Biochemist: The target is the FecR protein domain-containing protein from Opitutus sp. ER46.

Target sequence: MVLTPLASHAAGGATSVRAIGFTASNDRGATDPRLAPYEAVLRRNLRFESFKYVGESSASVARGGSASLSLPGGGSVKLESDNAGNVRVQRDGNVVTVSPGRPAVFMGGPAGNGGVSGVIIMAN

Starting minibinder: SELLLEDGDLLVIKRKKGIFIRERFTGMVINVKNAKQALEVIKILEKQKVDFLTPSQIEKIKEVLEEAVKEEEQ

The two are predicted to dock like this:
């Protein structure tokens, strides 16, 4: 039998969604080590010299279900998972979809010192 | 909601609660409370020469946001 585990076994679970808060700037200083797992996502699109960690939160969303996720720095988003594990992230009437390997980076307002604030939202 | 700009994967949307700028290919989103704050963020990103927006896209975003700022200040 050369079959891998069926997709139905993977589809029977829930999706873990994480929100990782950061600020990005060109201030002197190393990027916070707590951001090391997310540094590739940040640096792929942002050319700031340093990133500071603001916090982290998570929620679990059953397939076909919904949940609320509090964000680092305040506020929340609504999460709705389809049956394939794609998660719609809803904030202020706006919808962005995340899935494993396809995170979203939400940037908020200016963070001072010519920088920006933001949250990475990713599904596992 | 009001679509201010659509350029391929780049969307700029004005809603009651703020401004939403989305680049669908990269998954980058700017979600801020008003057009003035959106313009501030775009100028910061321009200065940093970020890769997910081209110079042409930045100029188009600025144009629609500058008009939106004038409307907000009335």
């Amino acid at each position: 039998m050369v079959l891998t585990p069926l997709a139905s076994h993977a589809a029977g679970g829930a999706t873990s969604v994480r929100a990782i808060g950061f600020t990005a700037s060109n201030d002197r200083g190393a990027t916070d080590p707590r951001l090391a797992p997310y540094e590739a996502v940040l640096r792929r699109n942002l050319r700031f010299e340093s990133f500071k960690y603001v916090g982290e939160s998570s929620a679990s969303v059953a397939r076909g279900g919904s949940a609320s996720l509090s964000l680092p720095g305040g506020g929340s988003v609504k999460l709705e998972s389809d049956n394939a594990g794609n998660v719609r992230v809803q904030r202020d009437g706006n919808v962005v979809t995340v899935s494993p390997g396809r995170p979203a980076v939400f940037m908020g307002g200016p963070a001072g010192n010519g920088g920006v604030s933001g949250v990475i939202i990713m599904a596992n | 909601s009001e679509l201010l700009l659509e350029d391929g994967d780049l969307l700029v949307i004005k809603r009651k609660k703020g401004i939403f700028i989305r680049e669908r290919f990269t998954g980058m989103v700017i979600n801020v409370k008003n057009a003035k704050q959106a313009l501030e963020v775009i100028k910061i990103l321009e200065k940093q020469k970020v890769d997910f927006l081209t110079p042409s896209q930045i100029e188009k975003i600025k144009e629609v946001l500058e008009e939106a700022v004038k409307e907000e200040e009335q």

Structural biologist: All structures and changes in binding here are predictions, not measurements.

Biochemist: The first variant combines G27A and D51L. The binder's G27 pairs its strand backbone with target V105, and loop residue D51 forms a salt bridge with target R47. What happens?

Structural biologist: The modelled interface deteriorates sharply. A27 keeps the pairing and touches target A104, but L51 only grazes R47, and binder R15 and F20 lose target N94 and V96, respectively. Neither mutation can be blamed individually.

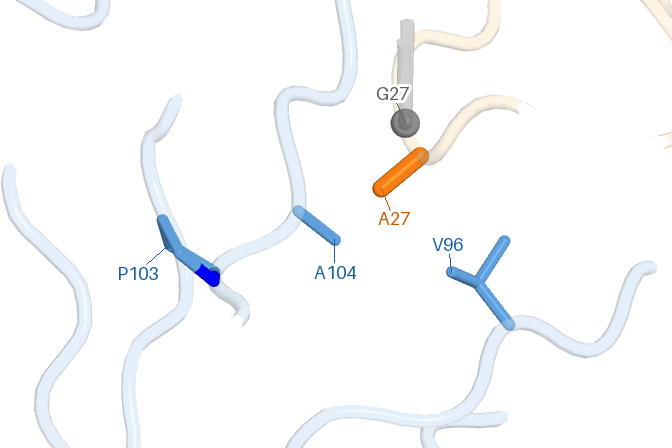
G27A near target V96, P103 and A104, with the old side chain gray, the new one orange and target residues blue. Here and below, any dashes link polar atoms that lie close in one sampled model; a bond that most other predictions lack is treated as absent in the text.

Biochemist: What about R22K with I44H? Strand residue R22 hydrogen-bonds to target V95's backbone and touches V96; helical I44 rests against target F48, P110 and G114 through V116.

Structural biologist: They are expected to hurt badly, leaving no reliable binding pose. Polar histidine may suit that largely nonpolar patch poorly, though lysine could contribute.

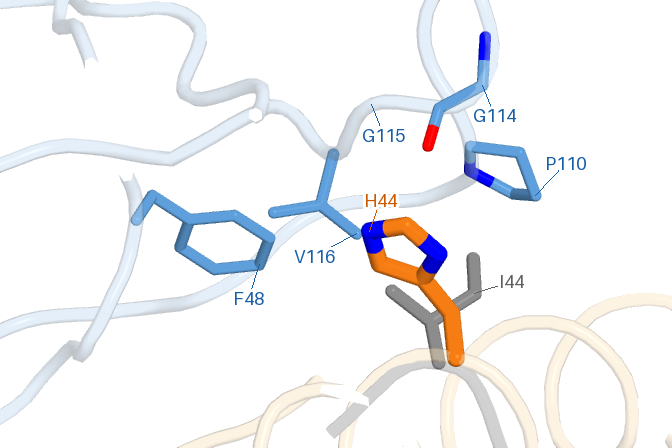
I44H beside target F48, P110 and G114 through V116.

Biochemist: And V29E with V32I? V29 contacts target V96 and F106 and pairs with the backbone of V105 and M107. V32, on the same strand, meets target G108.

Structural biologist: This variant underperforms severely in silico and cannot be placed with confidence. Burying a charge between hydrophobic side chains is a plausible cause.

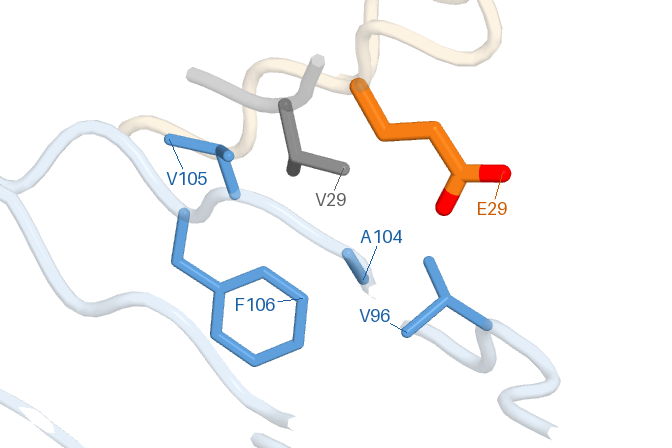
V29E near target V96, A104, V105 and F106.

Biochemist: Next are I30N and V41Q. Strand residue I30 touches target M107, and helical V41 lies against target G109 and P110.

Structural biologist: Together they are predicted to be very harmful, and the pose is uncertain. Both put polar amides into nonpolar contacts, which probably costs packing.

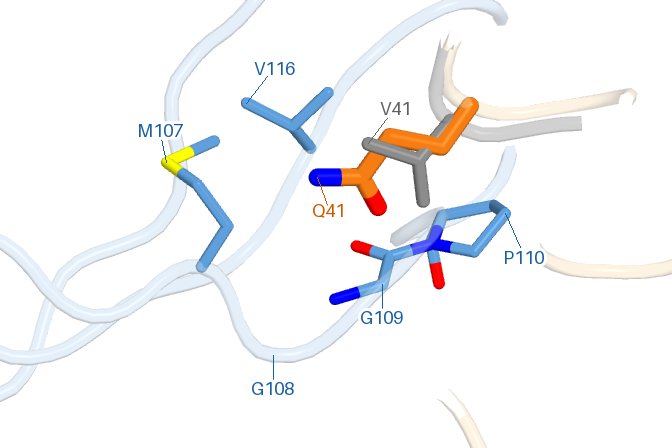
V41Q beside target M107 through P110 and V116.

Biochemist: How does D51N fare, replacing the aspartate that pairs with target R47?

Structural biologist: It is predicted to improve binding and becomes the current lead. N51 hydrogen-bonds to target R44's backbone. The salt bridge seems dispensable, perhaps because an amide can donate a hydrogen bond, as aspartate and leucine side chains cannot.

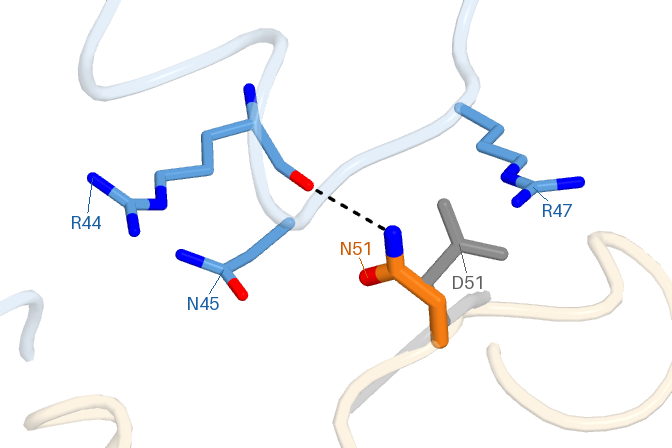
D51N near target R44, N45 and R47.

Biochemist: And F52Y? That loop phenylalanine sits against target N45 and M107.

Structural biologist: It is expected to hurt greatly, and no dependable pose emerges. The added hydroxyl may lack room or a partner.

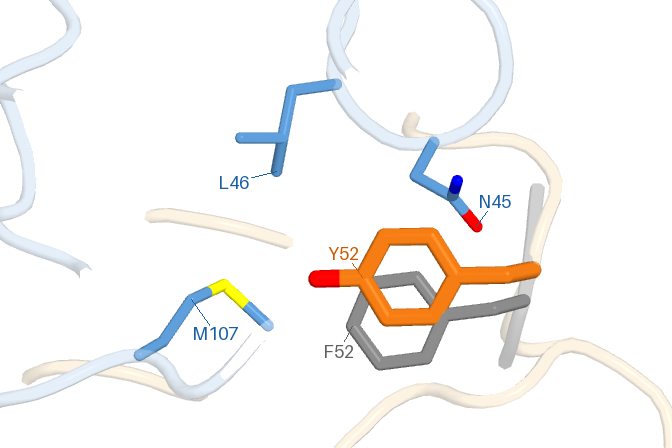
F52Y beside target N45, L46 and M107.

Biochemist: What of R22E with F52I, changing the contacts with target V95 and V96, and with N45 and M107?

Structural biologist: The modelled interface deteriorates substantially. E22 hardly reaches V96, I52 keeps only N45, and binder M28 loses target N45, L46 and V105. Reduced packing probably outweighs a new backbone hydrogen bond from binder K49 to target R47.

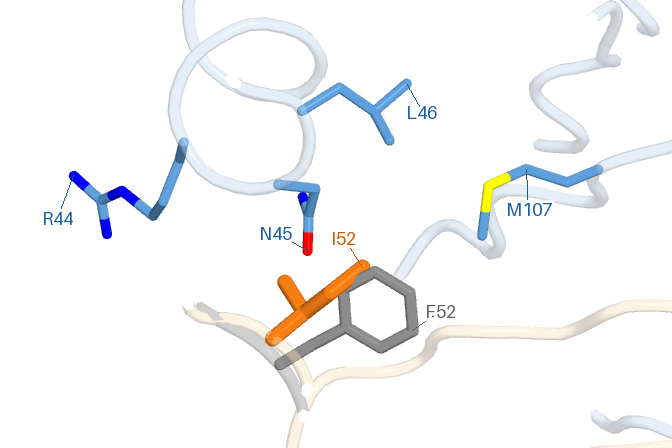
F52I near target R44, N45, L46 and M107.

Biochemist: Then R22Y alone, again replacing the arginine at target V95 and V96?

Structural biologist: It outperforms the current lead in silico and is carried forward. Y22 loses the hydrogen bond but rests on V96. An aromatic face may cover that valine better than a flexible, charged side chain.

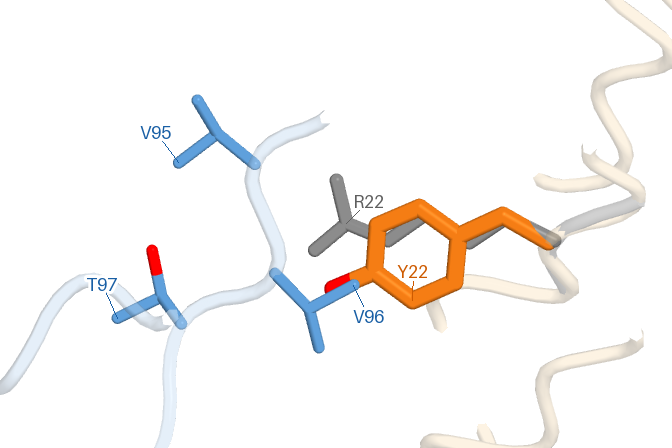
R22Y beside target V95, V96 and T97.

Biochemist: Now G27N with N31E. These strand residues pair through their backbones with target V105 and M107, respectively.

Structural biologist: The modelled interface improves, and both join the current lead. The pairing persists, while N27 hydrogen-bonds to the backbone of target T97 and P103 and touches R102 and A104. E31 gains a salt bridge with target R91 and a hydrogen bond to N94. Binder R24 and F25 also form backbone hydrogen bonds to R102. The added polar contacts probably help, but the credit cannot be divided.

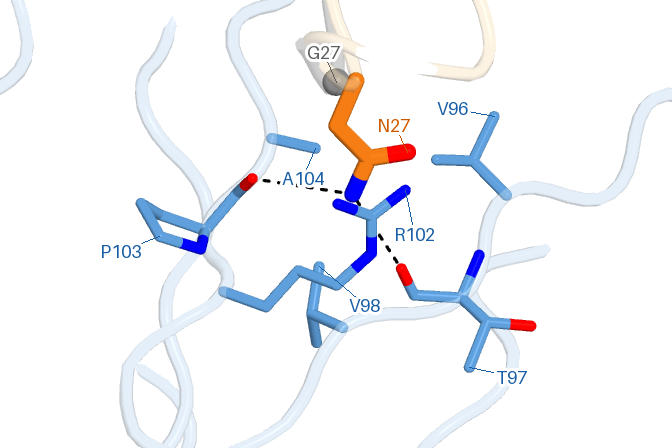
G27N near target V96 through V98 and R102 through A104.

Biochemist: What about M28V with I44V? Strand residue M28 touches target N45, L46 and V105, while I44 covers the patch around F48 and P110.

Structural biologist: Predicted binding hardly changes, so the current lead stays. V28 retains only N45, and V44 loses P110. Smaller hydrophobic residues apparently suffice.

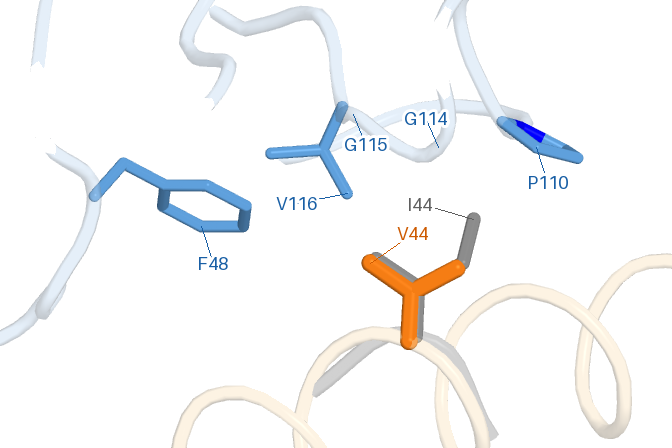
I44V beside target F48, P110 and G114 through V116.

Biochemist: And F20L with V41P? F20, on a strand, contacts target N94 and V96; V41 meets G109 and P110.

Structural biologist: The pair is predicted to impair binding. L20 loses V96, P41 merely brushes target G108, and binder E31 loses its backbone pairing with M107. Proline may distort the helix, though lost aromatic packing could also matter.

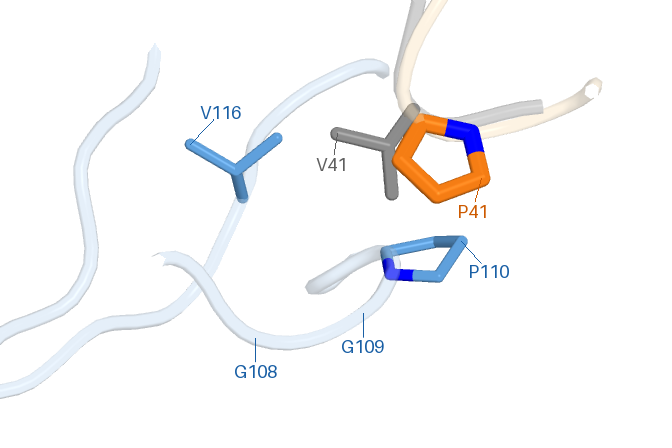
V41P near target G108, G109, P110 and V116.

Biochemist: How about R24V, in the loop whose backbone hydrogen-bonds to target R102?

Structural biologist: It is predicted to be harmless, without displacing the current lead. V24 keeps that bond, which needs no particular side chain.

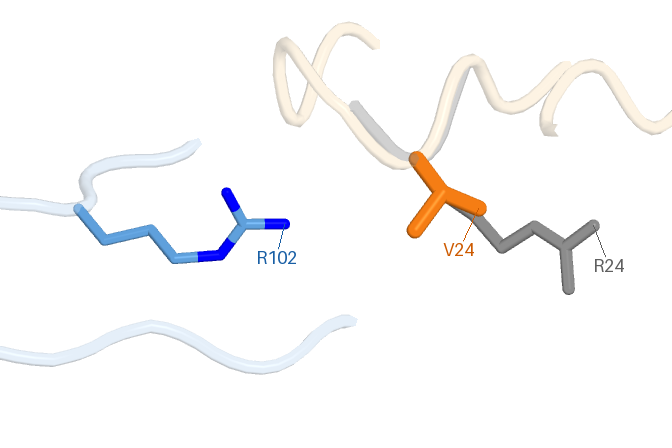
R24V beside target R102.

Biochemist: And V29I, at the strand position against target V96 and F106?

Structural biologist: It performs about equally in silico and is not kept. Isoleucine preserves the packing and pairing, as suits another branched hydrophobic residue. Binder E31 now lies near the like-charged target D92.

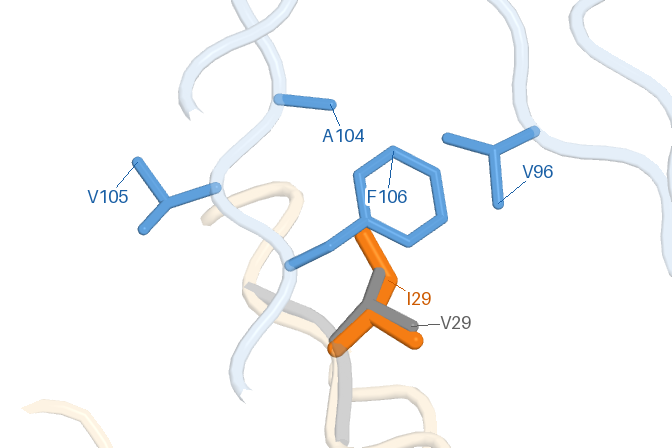
V29I near target V96, A104, V105 and F106.

Biochemist: What does N27D do to the asparagine's hydrogen bonds with target T97 and P103?

Structural biologist: The modelled interface is about as good, and N27 stays. D27 loses those bonds but forms a salt bridge with target R102, which may compensate.

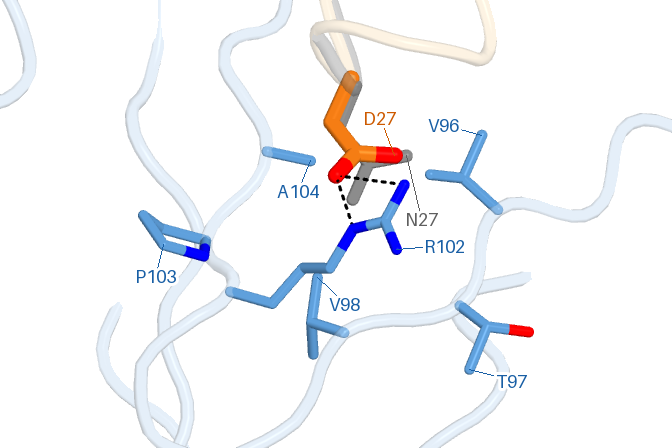
N27D near target V96 through V98 and R102 through A104.

Biochemist: Consider T26N with Q48Y. The binder's loop residue T26 touches target N45, and its helical Q48 hydrogen-bonds to target N26 and contacts F48.

Structural biologist: They are expected neither to help nor to hurt, so neither is kept. The new asparagine still meets N45, and Y48 lies against target N26 and F48, perhaps replacing the hydrogen bond with packing.

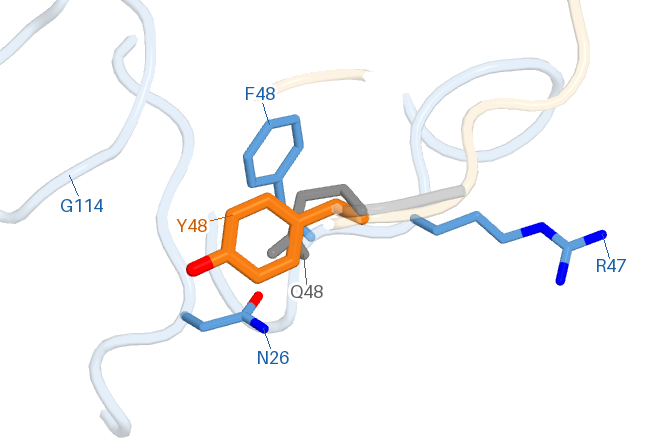
Q48Y beside target N26, R47, F48 and G114.

Biochemist: And F25L, where the loop backbone bonds to target R102?

Structural biologist: Predicted binding is essentially unchanged, as is the current lead. L25 retains the bond, suggesting the ring matters little.

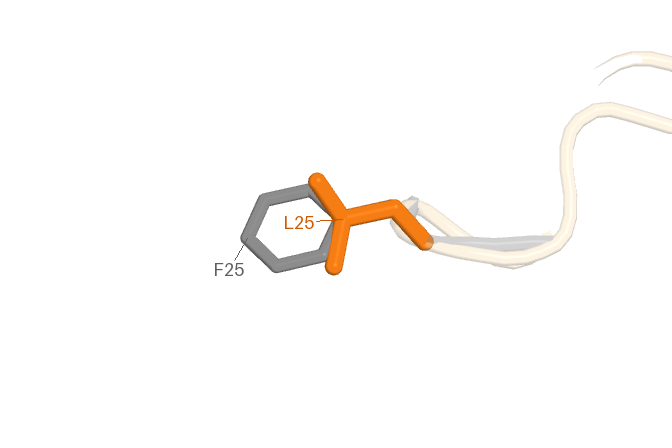
F25L, with no target residue close enough to draw.

Biochemist: What about I30V, against target M107?

Structural biologist: It is predicted to be harmless, but is not adopted. Valine still reaches M107, so the extra carbon seems unnecessary.

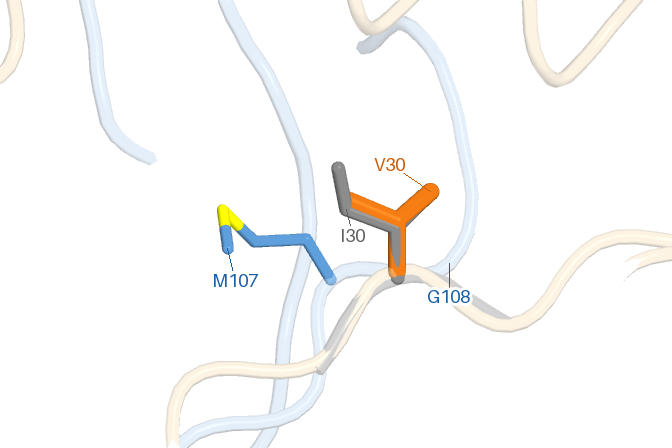
I30V beside target M107 and G108.

Biochemist: Which design is best overall, and what does this target want?

Structural biologist: The best carries R22Y, G27N, N31E and D51N. It far outperforms the start in silico, with a confidently modelled interface.

Final sequence: SELLLEDGDLLVIKRKKGIFIYERFTNMVIEVKNAKQALEVIKILEKQKVNFLTPSQIEKIKEVLEEAVKEEEQ

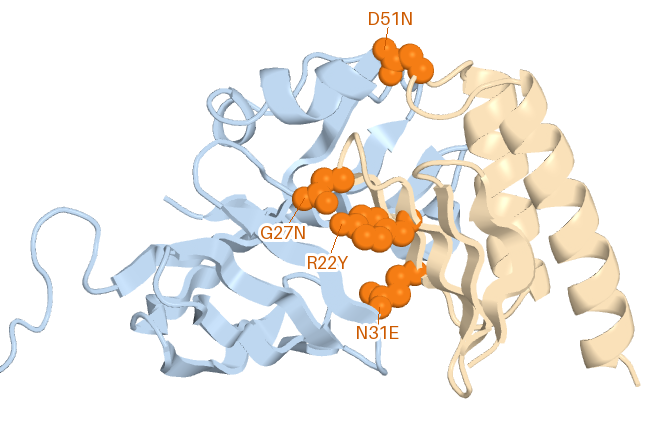
The final complex, with the target pale blue, the binder pale orange and side chains that differ from the start as orange spheres.

Structural biologist: The predictions favor a binder strand at 27 to 31 paired with target V105 and M107, with valine or isoleucine at 29 and 30. Nonpolar residues at binder 41 and 44 cover the region around target P110, F52 meets M107, and aromatics at 20 and 22 cover V96.

Around that core, they favor asparagine or aspartate at binder 27, glutamate at 31 facing target R91, and asparagine at 51 reaching R44's backbone. Binder positions 24 and 25 tolerate the substitutions tried. They argue against tyrosine at 52 and, less certainly because the mutations came in pairs, against polar residues at 29, 30, 41 or 44, proline at 41 and isoleucine at 52.